The target was an HTH luxR-type domain-containing protein from Agrococcus.

Target sequence: MTSTGAPPQRRKVSVVAPPTTAAALRAAIAAEPRLELVATAERFVDLVRAKEFPGDVVLLVEPAGAPVLAHARTAITAGAAVVVHGEADPALRESLEAAGAVVLGEDPSPAEAVRSCAELDRTSRRRRPRAVDPADRRPRLSHSERRALAHYVQGHSTVQVAAEMGVGYETAKTFLRRVRAKYAAMDRPAGKRAELISRAEEDGIL

Starting minibinder sequence: SSARAERIEQLRAAIEYLEQEIKDLEKRLEADGPFSRASFLRKLERGEEPPEEELKIRGQIFRKKARLRRARRKLREALA

Co-folded model of the target and the binder:
Amino acid sequence: MTSTGAPPQRRKVSVVAPPTTAAALRAAIAAEPRLELVATAERFVDLVRAKEFPGDVVLLVEPAGAPVLAHARTAITAGAAVVVHGEADPALRESLEAAGAVVLGEDPSPAEAVRSCAELDRTSRRRRPRAVDPADRRPRLSHSERRALAHYVQGHSTVQVAAEMGVGYETAKTFLRRVRAKYAAMDRPAGKRAELISRAEEDGIL
Amino acid sequence: SSARAERIEQLRAAIEYLEQEIKDLEKRLEADGPFSRASFLRKLERGEEPPEEELKIRGQIFRKKARLRRARRKLREALA
Repeated sequence: MTSTGAPPQRRKVSVVAPPTTAAALRAAIAAEPRLELVATAERFVDLVRAKEFPGDVVLLVEPAGAPVLAHARTAITAGAAVVVHGEADPALRESLEAAGAVVLGEDPSPAEAVRSCAELDRTSRRRRPRAVDPADRRPRLSHSERRALAHYVQGHSTVQVAAEMGVGYETAKTFLRRVRAKYAAMDRPAGKRAELISRAEEDGIL
Repeated sequence: SSARAERIEQLRAAIEYLEQEIKDLEKRLEADGPFSRASFLRKLERGEEPPEEELKIRGQIFRKKARLRRARRKLREALA
């Protein structure tokens, strides 16, 4: 489902950096129409406290000796791409890259760091619901909701679902409405019968 | 329009579901073990690896909060 004619979504960036570097990065991000700055912090732990953490990309500009690998892994697990600014030793660079971070080379300018954030492959991060456990995209259905969906997929009307479950029509209708809302919450719309059947098949509910 | 009204209702229901899912996951962190937020943040400060189970739960919370923010934005746009 694509929205054609809507303004392009800006990639949301969170930044960890010393104050003067953060100011320069804020200015560079403001000049980049593909990006929106959603959080900045001097320390990674403070960024994790931010309401918008992690955004789509976390840019780490941490001093030498900071535990950047742990921070990168945390941000990646939270669903963001990670760009590491600066001069990691070769072993640390290799570990960061193996974890999935993009590690910038020698002393990049704020503009270079921002361009790297803007030019990341957007689909690799968002499509990485595939790298994230596929069950993370499956809604948690109650027993009754699963039963209602299974009957509905078999071709029953809502009245027939109610009869099969031994409940009232409005109760069956509520179960199916909840199922549809749960799929919509996972960016998997299921408003039409055919869509809901497809969702059930994708998730093995038959 | 009827389509717009249906989209608004779907967004409201999705928001309610995501809010409940996040609450359940946060409650699970408190109930299931030594997964205090203070301990988590202290480990990040020190460069220690938090337990894998904690990272998975917290990762789910972060991702669902992102979906929630997106759904809330879409609802505001639909109501405008």

All structures and binding effects here were predicted from computer models, and none was measured.

## Step 1: E48K

We began with E48K, in a binder loop where the glutamate only grazed the target's A70. Judged against the starting design, our first reference, the change conferred no difference in predicted binding. The lysine grazed A70 too, so this position probably lay too far out for its charge to matter. We kept the reference.

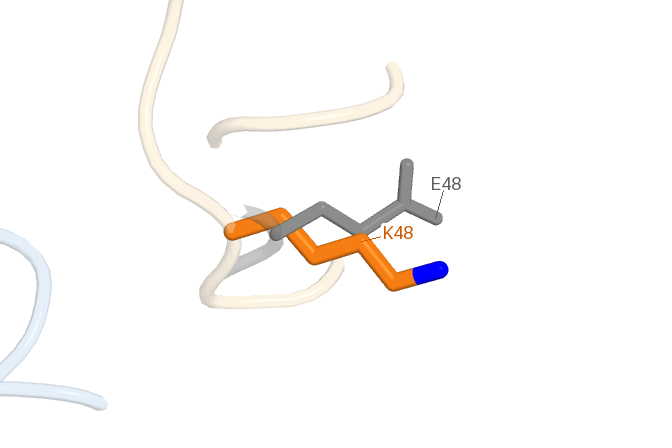
E48K, with the old side chain gray and the new one orange; target residues, blue in the close-ups, are too distant to appear here. The close-ups each come from a single predicted structure, whose polar contacts are dashed; the text counts only contacts that most of the models share.

## Step 2: A13L, L44F, E45M

Next came A13L in helix 1, with L44F and E45M in helix 2. A13 had skimmed the target's A181. L44 had rested against target F44 and T74, its backbone hydrogen-bonded to H71, while E45 had touched V45 and formed a salt bridge with R43.

With these changes, the modelled association seemed to deteriorate. L13 reached target R177 and A181, but the new phenylalanine traded T74 and H71 for V45 and V48, and M45 retained only V45. The binder's Y17 and E21 also lost their bonds to target R140. Perhaps the added bulk unsettled the fit, though no single change could be blamed. All were dropped.

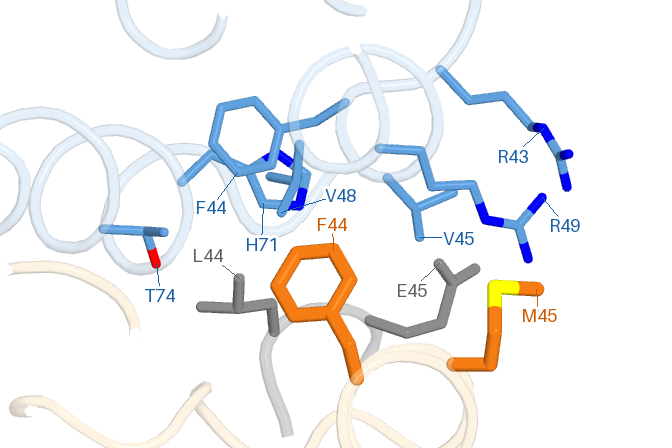
L44F and E45M beside target R43, F44, V45, V48, H71 and T74.

## Step 3: E45S

E45S, on its own, replaced the helix 2 glutamate that paired with target R43 and touched V45. In silico, it left affinity about where it was. The serine merely brushed V45, so the salt bridge was apparently dispensable, perhaps because water competes well for exposed charges. The reference stood.

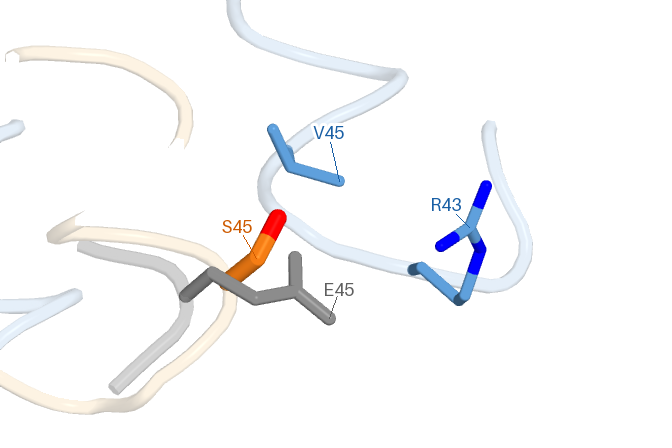
E45S with target R43 and V45.

## Step 4: E21M, R37D, E49M

Here we had E21M in helix 1, R37D in helix 2 and E49M in the following loop. E21 and E49 had formed salt bridges with target R140 and R73, respectively, and R37 had lightly touched V48 and R49.

Given these changes, the model expected improved binding. M21 lay against target M186, M49 against A70 and R73, and D37 made no lasting contact. The binder's Q60 and K64 also engaged target D136. Nonpolar contact may have outweighed the lost salt bridges, but the credit belonged to the group. This became the reference.

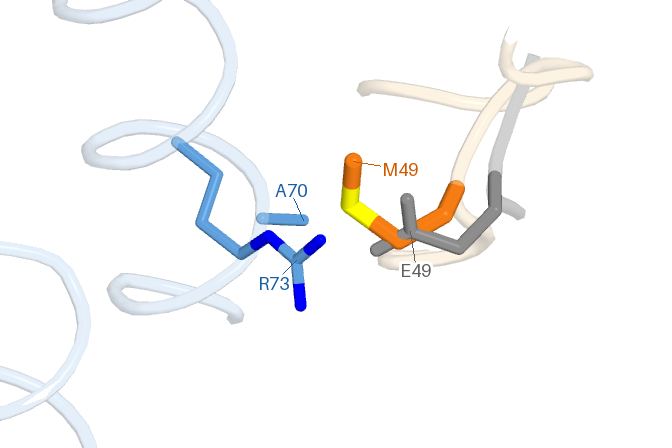
E49M with target A70 and R73.

## Step 5: A14W, M49Y, F62V

This step combined A14W in helix 1, M49Y in the loop and F62V in helix 3. A14 had sat against target A185, M49 against A70 and R73, and F62 against F53 and A78.

Judged against the reference, the trio conferred greatly diminished predicted binding. The model could not place the binder reliably, leaving no contacts to read. Tryptophan may have crowded an alanine-sized space, or valine left a gap where the ring had been. We discarded the set.

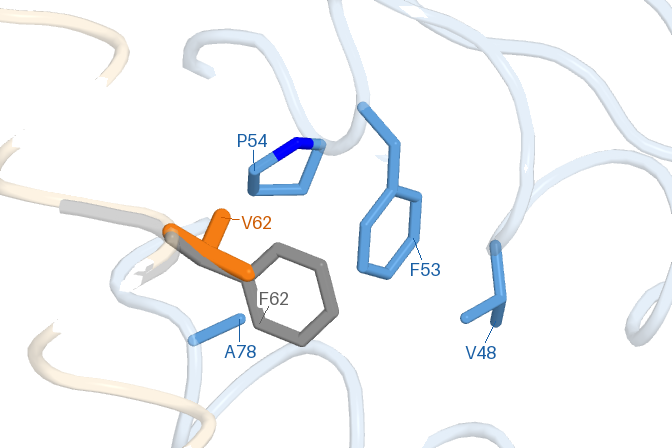
F62V, laid onto the earlier pose, near target V48, F53, P54 and A78.

## Step 6: Y17F, L55F, G59D

Then came Y17F in helix 1, with L55F and G59D in helix 3. Y17 had nestled among target P139, K182 and M186, hydrogen-bonding to the backbone of R140. L55 had touched T74 and T77, and G59 had skimmed T77 and A78.

With these changes, the predicted association seemed to deteriorate sharply, and no trustworthy arrangement emerged. Putting a charged side chain in place of glycine so near the target could have been costly, but that was only one possible cause. None was kept.

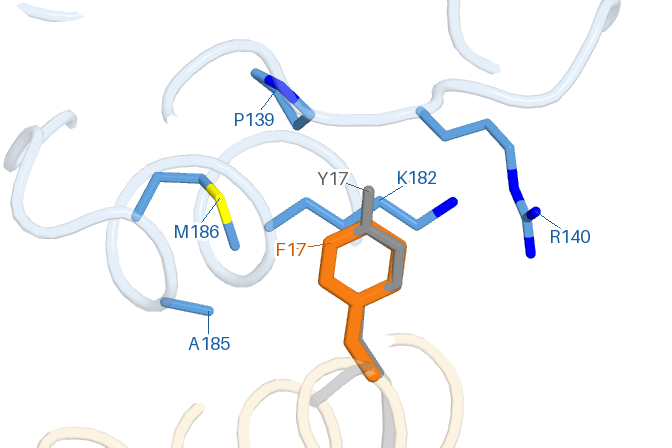
Y17F, laid onto the earlier pose, among target P139, R140, K182, A185 and M186.

## Step 7: M21E

M21E restored the original glutamate in helix 1, where methionine had touched target M186. In silico, affinity was essentially unaltered. E21 found no steady partner, not even R140, and the binder's Y17 lost its hydrogen bond to that residue. The gain in step 4 therefore probably owed more to the other changes. M21 stayed.

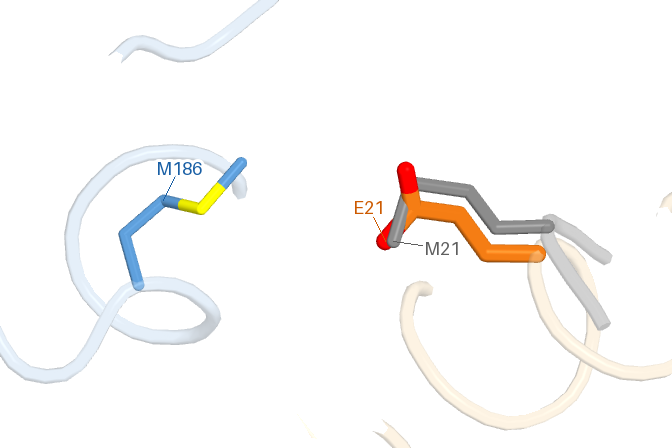
M21E with target M186.

## Step 8: E9Q, Q10L

E9Q and Q10L were neighbors in helix 1. E9 had formed a salt bridge with target R177, and Q10 had leaned on R180 and A181. Given this pair, the model expected much the same binding. Q9 hydrogen-bonded to R177 and L10 kept the glutamine's partners, so each was plausibly an even trade. Neither was adopted.

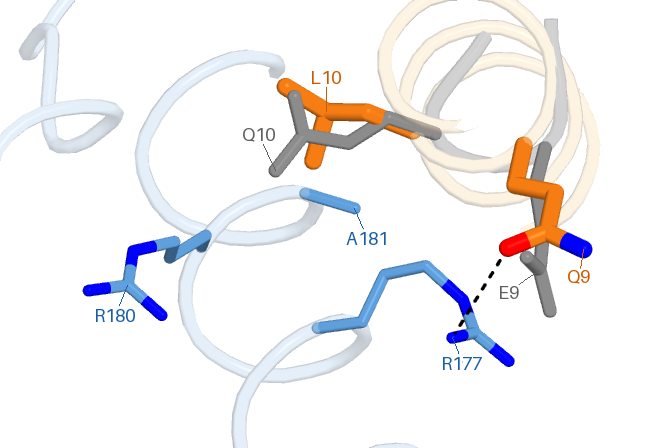
E9Q and Q10L with target R177, R180 and A181.

## Step 9: Q10S

Q10S shortened that same helix 1 residue, which had met target R180 and A181. Judged against the reference, it conferred no real change in predicted binding. Serine only brushed R180 and A184, while the binder's A14 picked up target A184 and Y17 exchanged several partners for A185. Helix 1 seemed able to settle in more than one way. We kept Q10.

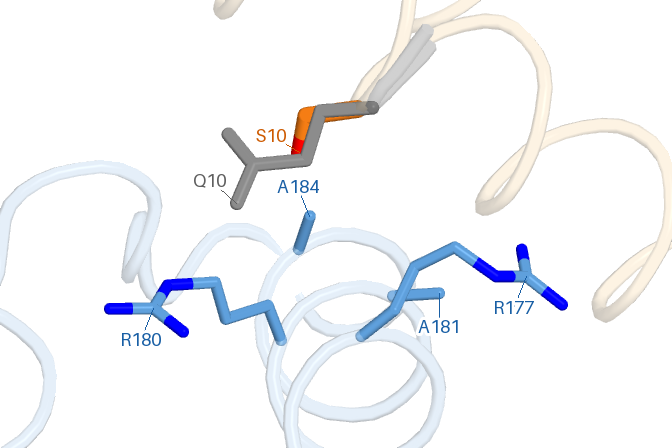
Q10S near target R177, R180, A181 and A184.

## Step 10: E9D, Y17F

E9D and Y17F both fell in helix 1. E9 had paired with target R177, and Y17 had touched P139, K182 and M186 and bonded to the R140 backbone.

With both changes, the modelled association seemed to hold, although the binder moved. D9 lost R177, while F17, lacking the hydroxyl, lay against K182 and A185. The ring alone apparently sufficed here, which cast suspicion for step 6 on L55F or G59D. The reference remained.

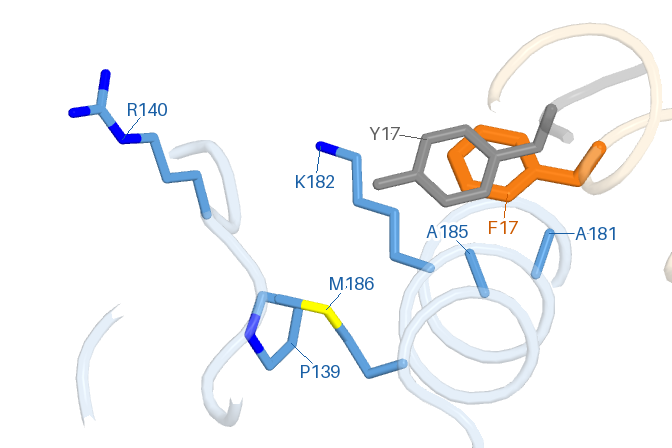
Y17F with target P139, R140, K182, A185 and M186.

## Step 11: L18M, E45R

We turned to L18M in helix 1 and E45R in helix 2. L18 had touched target A185, and E45 had contacted V45 and paired with R43.

In silico, these changes lowered affinity a great deal. M18 still met A185, but R45, while touching V45, brought its positive charge close to target R43 and R49. The binder's L44 also lost target T74. Since serine had been tolerated at 45, repulsion was the likelier explanation, although L18M was never tested alone. Both were dropped.

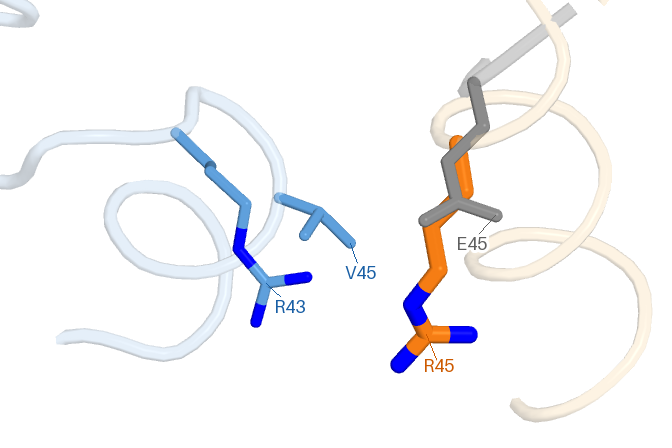
E45R with target R43 and V45.

## Step 12: Y17I, Q20E, Q60E

This set was Y17I and Q20E in helix 1, and Q60E in helix 3. Y17 had bonded to target R140 amid P139, K182 and M186; Q20 had no stable partner; Q60 had touched D136.

Given these changes, the model expected diminished binding. The binder repositioned, with I17 meeting target A181 and neither glutamate holding a contact. Losing the aromatic ring may have hurt, as may placing an acid near D136. We retained the reference.

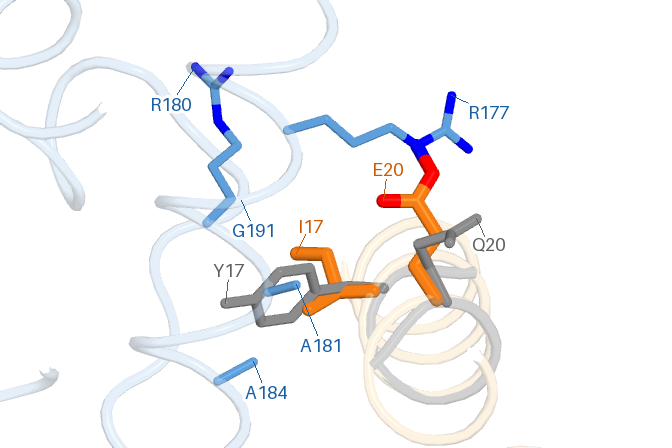
Y17I and Q20E, with the old binder laid onto the new pose, near target R177, R180, A181 and A184.

## Step 13: Q10M, L55H

Q10M in helix 1 came with L55H in helix 3. Q10 had rested on target R180 and A181, and L55 on T74 and T77.

Judged against the reference, the pair conferred improved predicted binding. M10 kept the same partners, while H55 hydrogen-bonded to T74 and still touched T77. The binder's R69 and R73 gained hydrogen bonds to the target's F53 backbone and Q9, respectively. Position 10 had seemed indifferent to substitution, so a polar ring suiting the threonines was an attractive, unproven explanation. Both changes entered the reference.

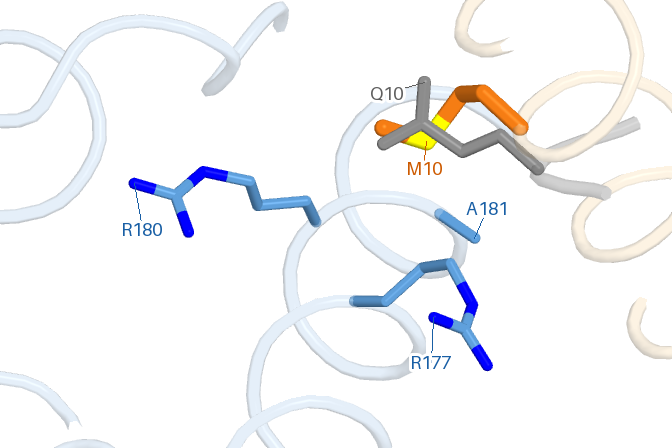
Q10M with target R177, R180 and A181.

## Step 14: R63F

R63F replaced a helix 3 arginine that had hydrogen-bonded to the target's T77 backbone, touched A78 and G79, and formed a salt bridge with D136. With this change, the predicted association seemed to deteriorate. Phenylalanine preserved the contacts with A78 and G79 but could supply neither polar bond, which probably accounted for the loss. R63 stayed.

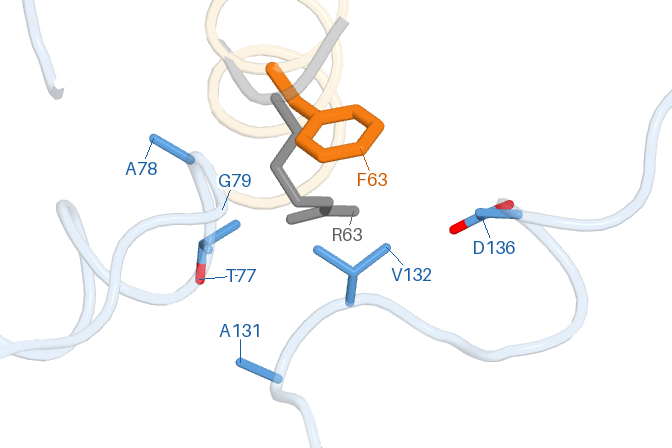
R63F with target T77, A78, G79, V132 and D136.

## Step 15: F62H, R69K

F62H and R69K were both in helix 3. F62 had sat among target V48, F53 and A78, and R69 had hydrogen-bonded to the backbone of K51, E52 and F53.

In silico, the pair reduced affinity drastically, and the model found no dependable placement. Histidine may have been too polar for that hydrophobic patch, and lysine lacks arginine's broad hydrogen-bonding head. Either could have mattered, and neither was kept.

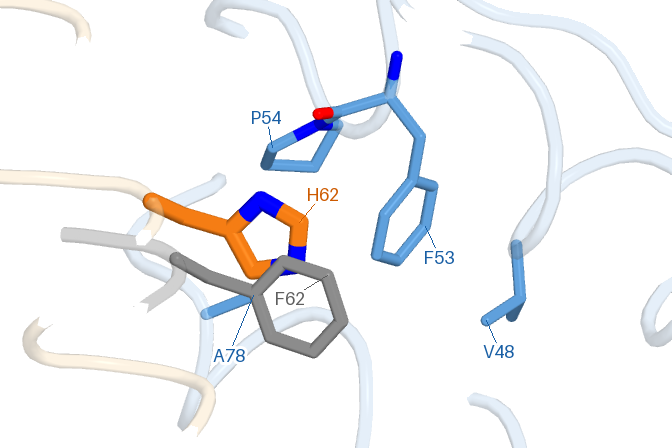
F62H with target V48, F53, P54 and A78.

## Step 16: A14N, R63Y

Next were A14N in helix 1 and R63Y in helix 3. A14 had touched target A185, and R63 had linked the T77 backbone to D136, beside A78 and G79.

Given these changes, the model expected far weaker binding. N14 still met A185, but Y63 retained only A78, the binder shifted, and its R70 lost a salt bridge to target D187. Again an aromatic seemed a poor substitute for arginine, and the larger, polar asparagine may have compounded the loss. We discarded both.

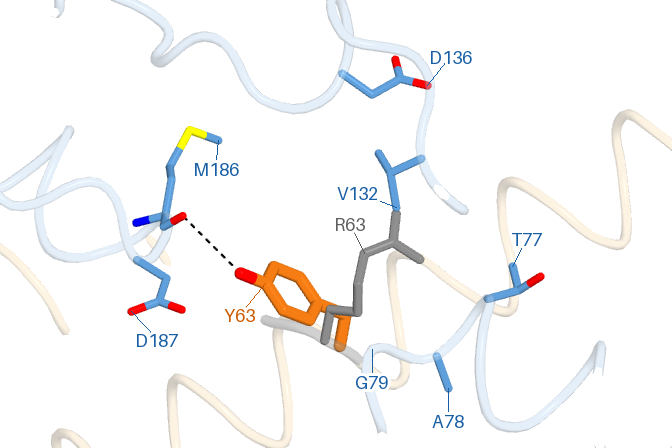
R63Y with target T77, A78, G79, D136 and D187.

## Step 17: D37W

D37W replaced a helix 2 aspartate that had no persistent target contact. Judged against the reference, it conferred improved predicted binding. The tryptophan settled against target V48, probably covering hydrophobic surface that the aspartate had left unused. This change, made alone, was kept.

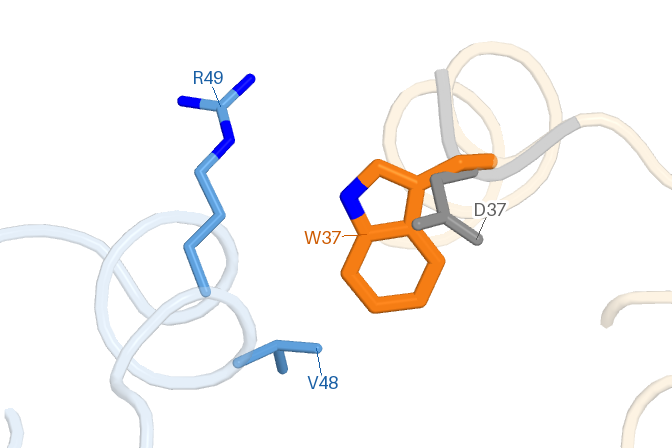
D37W with target V48 and R49.

## What the predictions favored

The best design carried Q10M, E21M, R37W, E49M and L55H relative to the start. Its predicted binding was far better, and its interface was modelled with confidence.

Final sequence: SSARAERIEMLRAAIEYLEQMIKDLEKRLEADGPFSWASFLRKLERGEMPPEEEHKIRGQIFRKKARLRRARRKLREALA

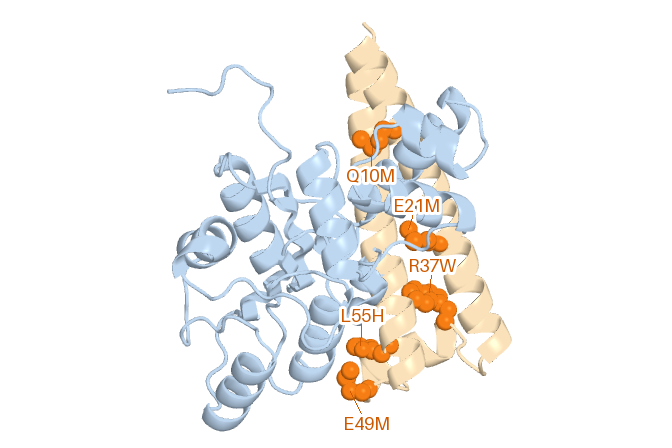
The final complex, with the target pale blue, the binder pale orange and side chains differing from the start as orange spheres.

The predictions favored hydrophobic cover for the target's F44, V45, V48 and F53, supplied by the binder's W37, L41, L44 and F62. Nearby, they favored M49 against target A70 and R73, and H55 bonding to T74. Along the target's helix from A181 to M186, they favored a small residue at binder position 14 and an aromatic at 17, with latitude at 9, 10 and 21.

Helix 3 supplied much of the polar grip. Arginine at 63 had the clearest support, joining the target's T77 backbone to D136. The binder's K64, R67 and R70 also met the acidic D136 and D187, while R69 held the backbone around K51.

The predictions argued against an aromatic at binder position 63. Less certainly, because the changes came in groups, they disfavored positive charge at 45, acids at 59 or 60, extra bulk at 14 or 44, and a smaller or more polar residue at 62.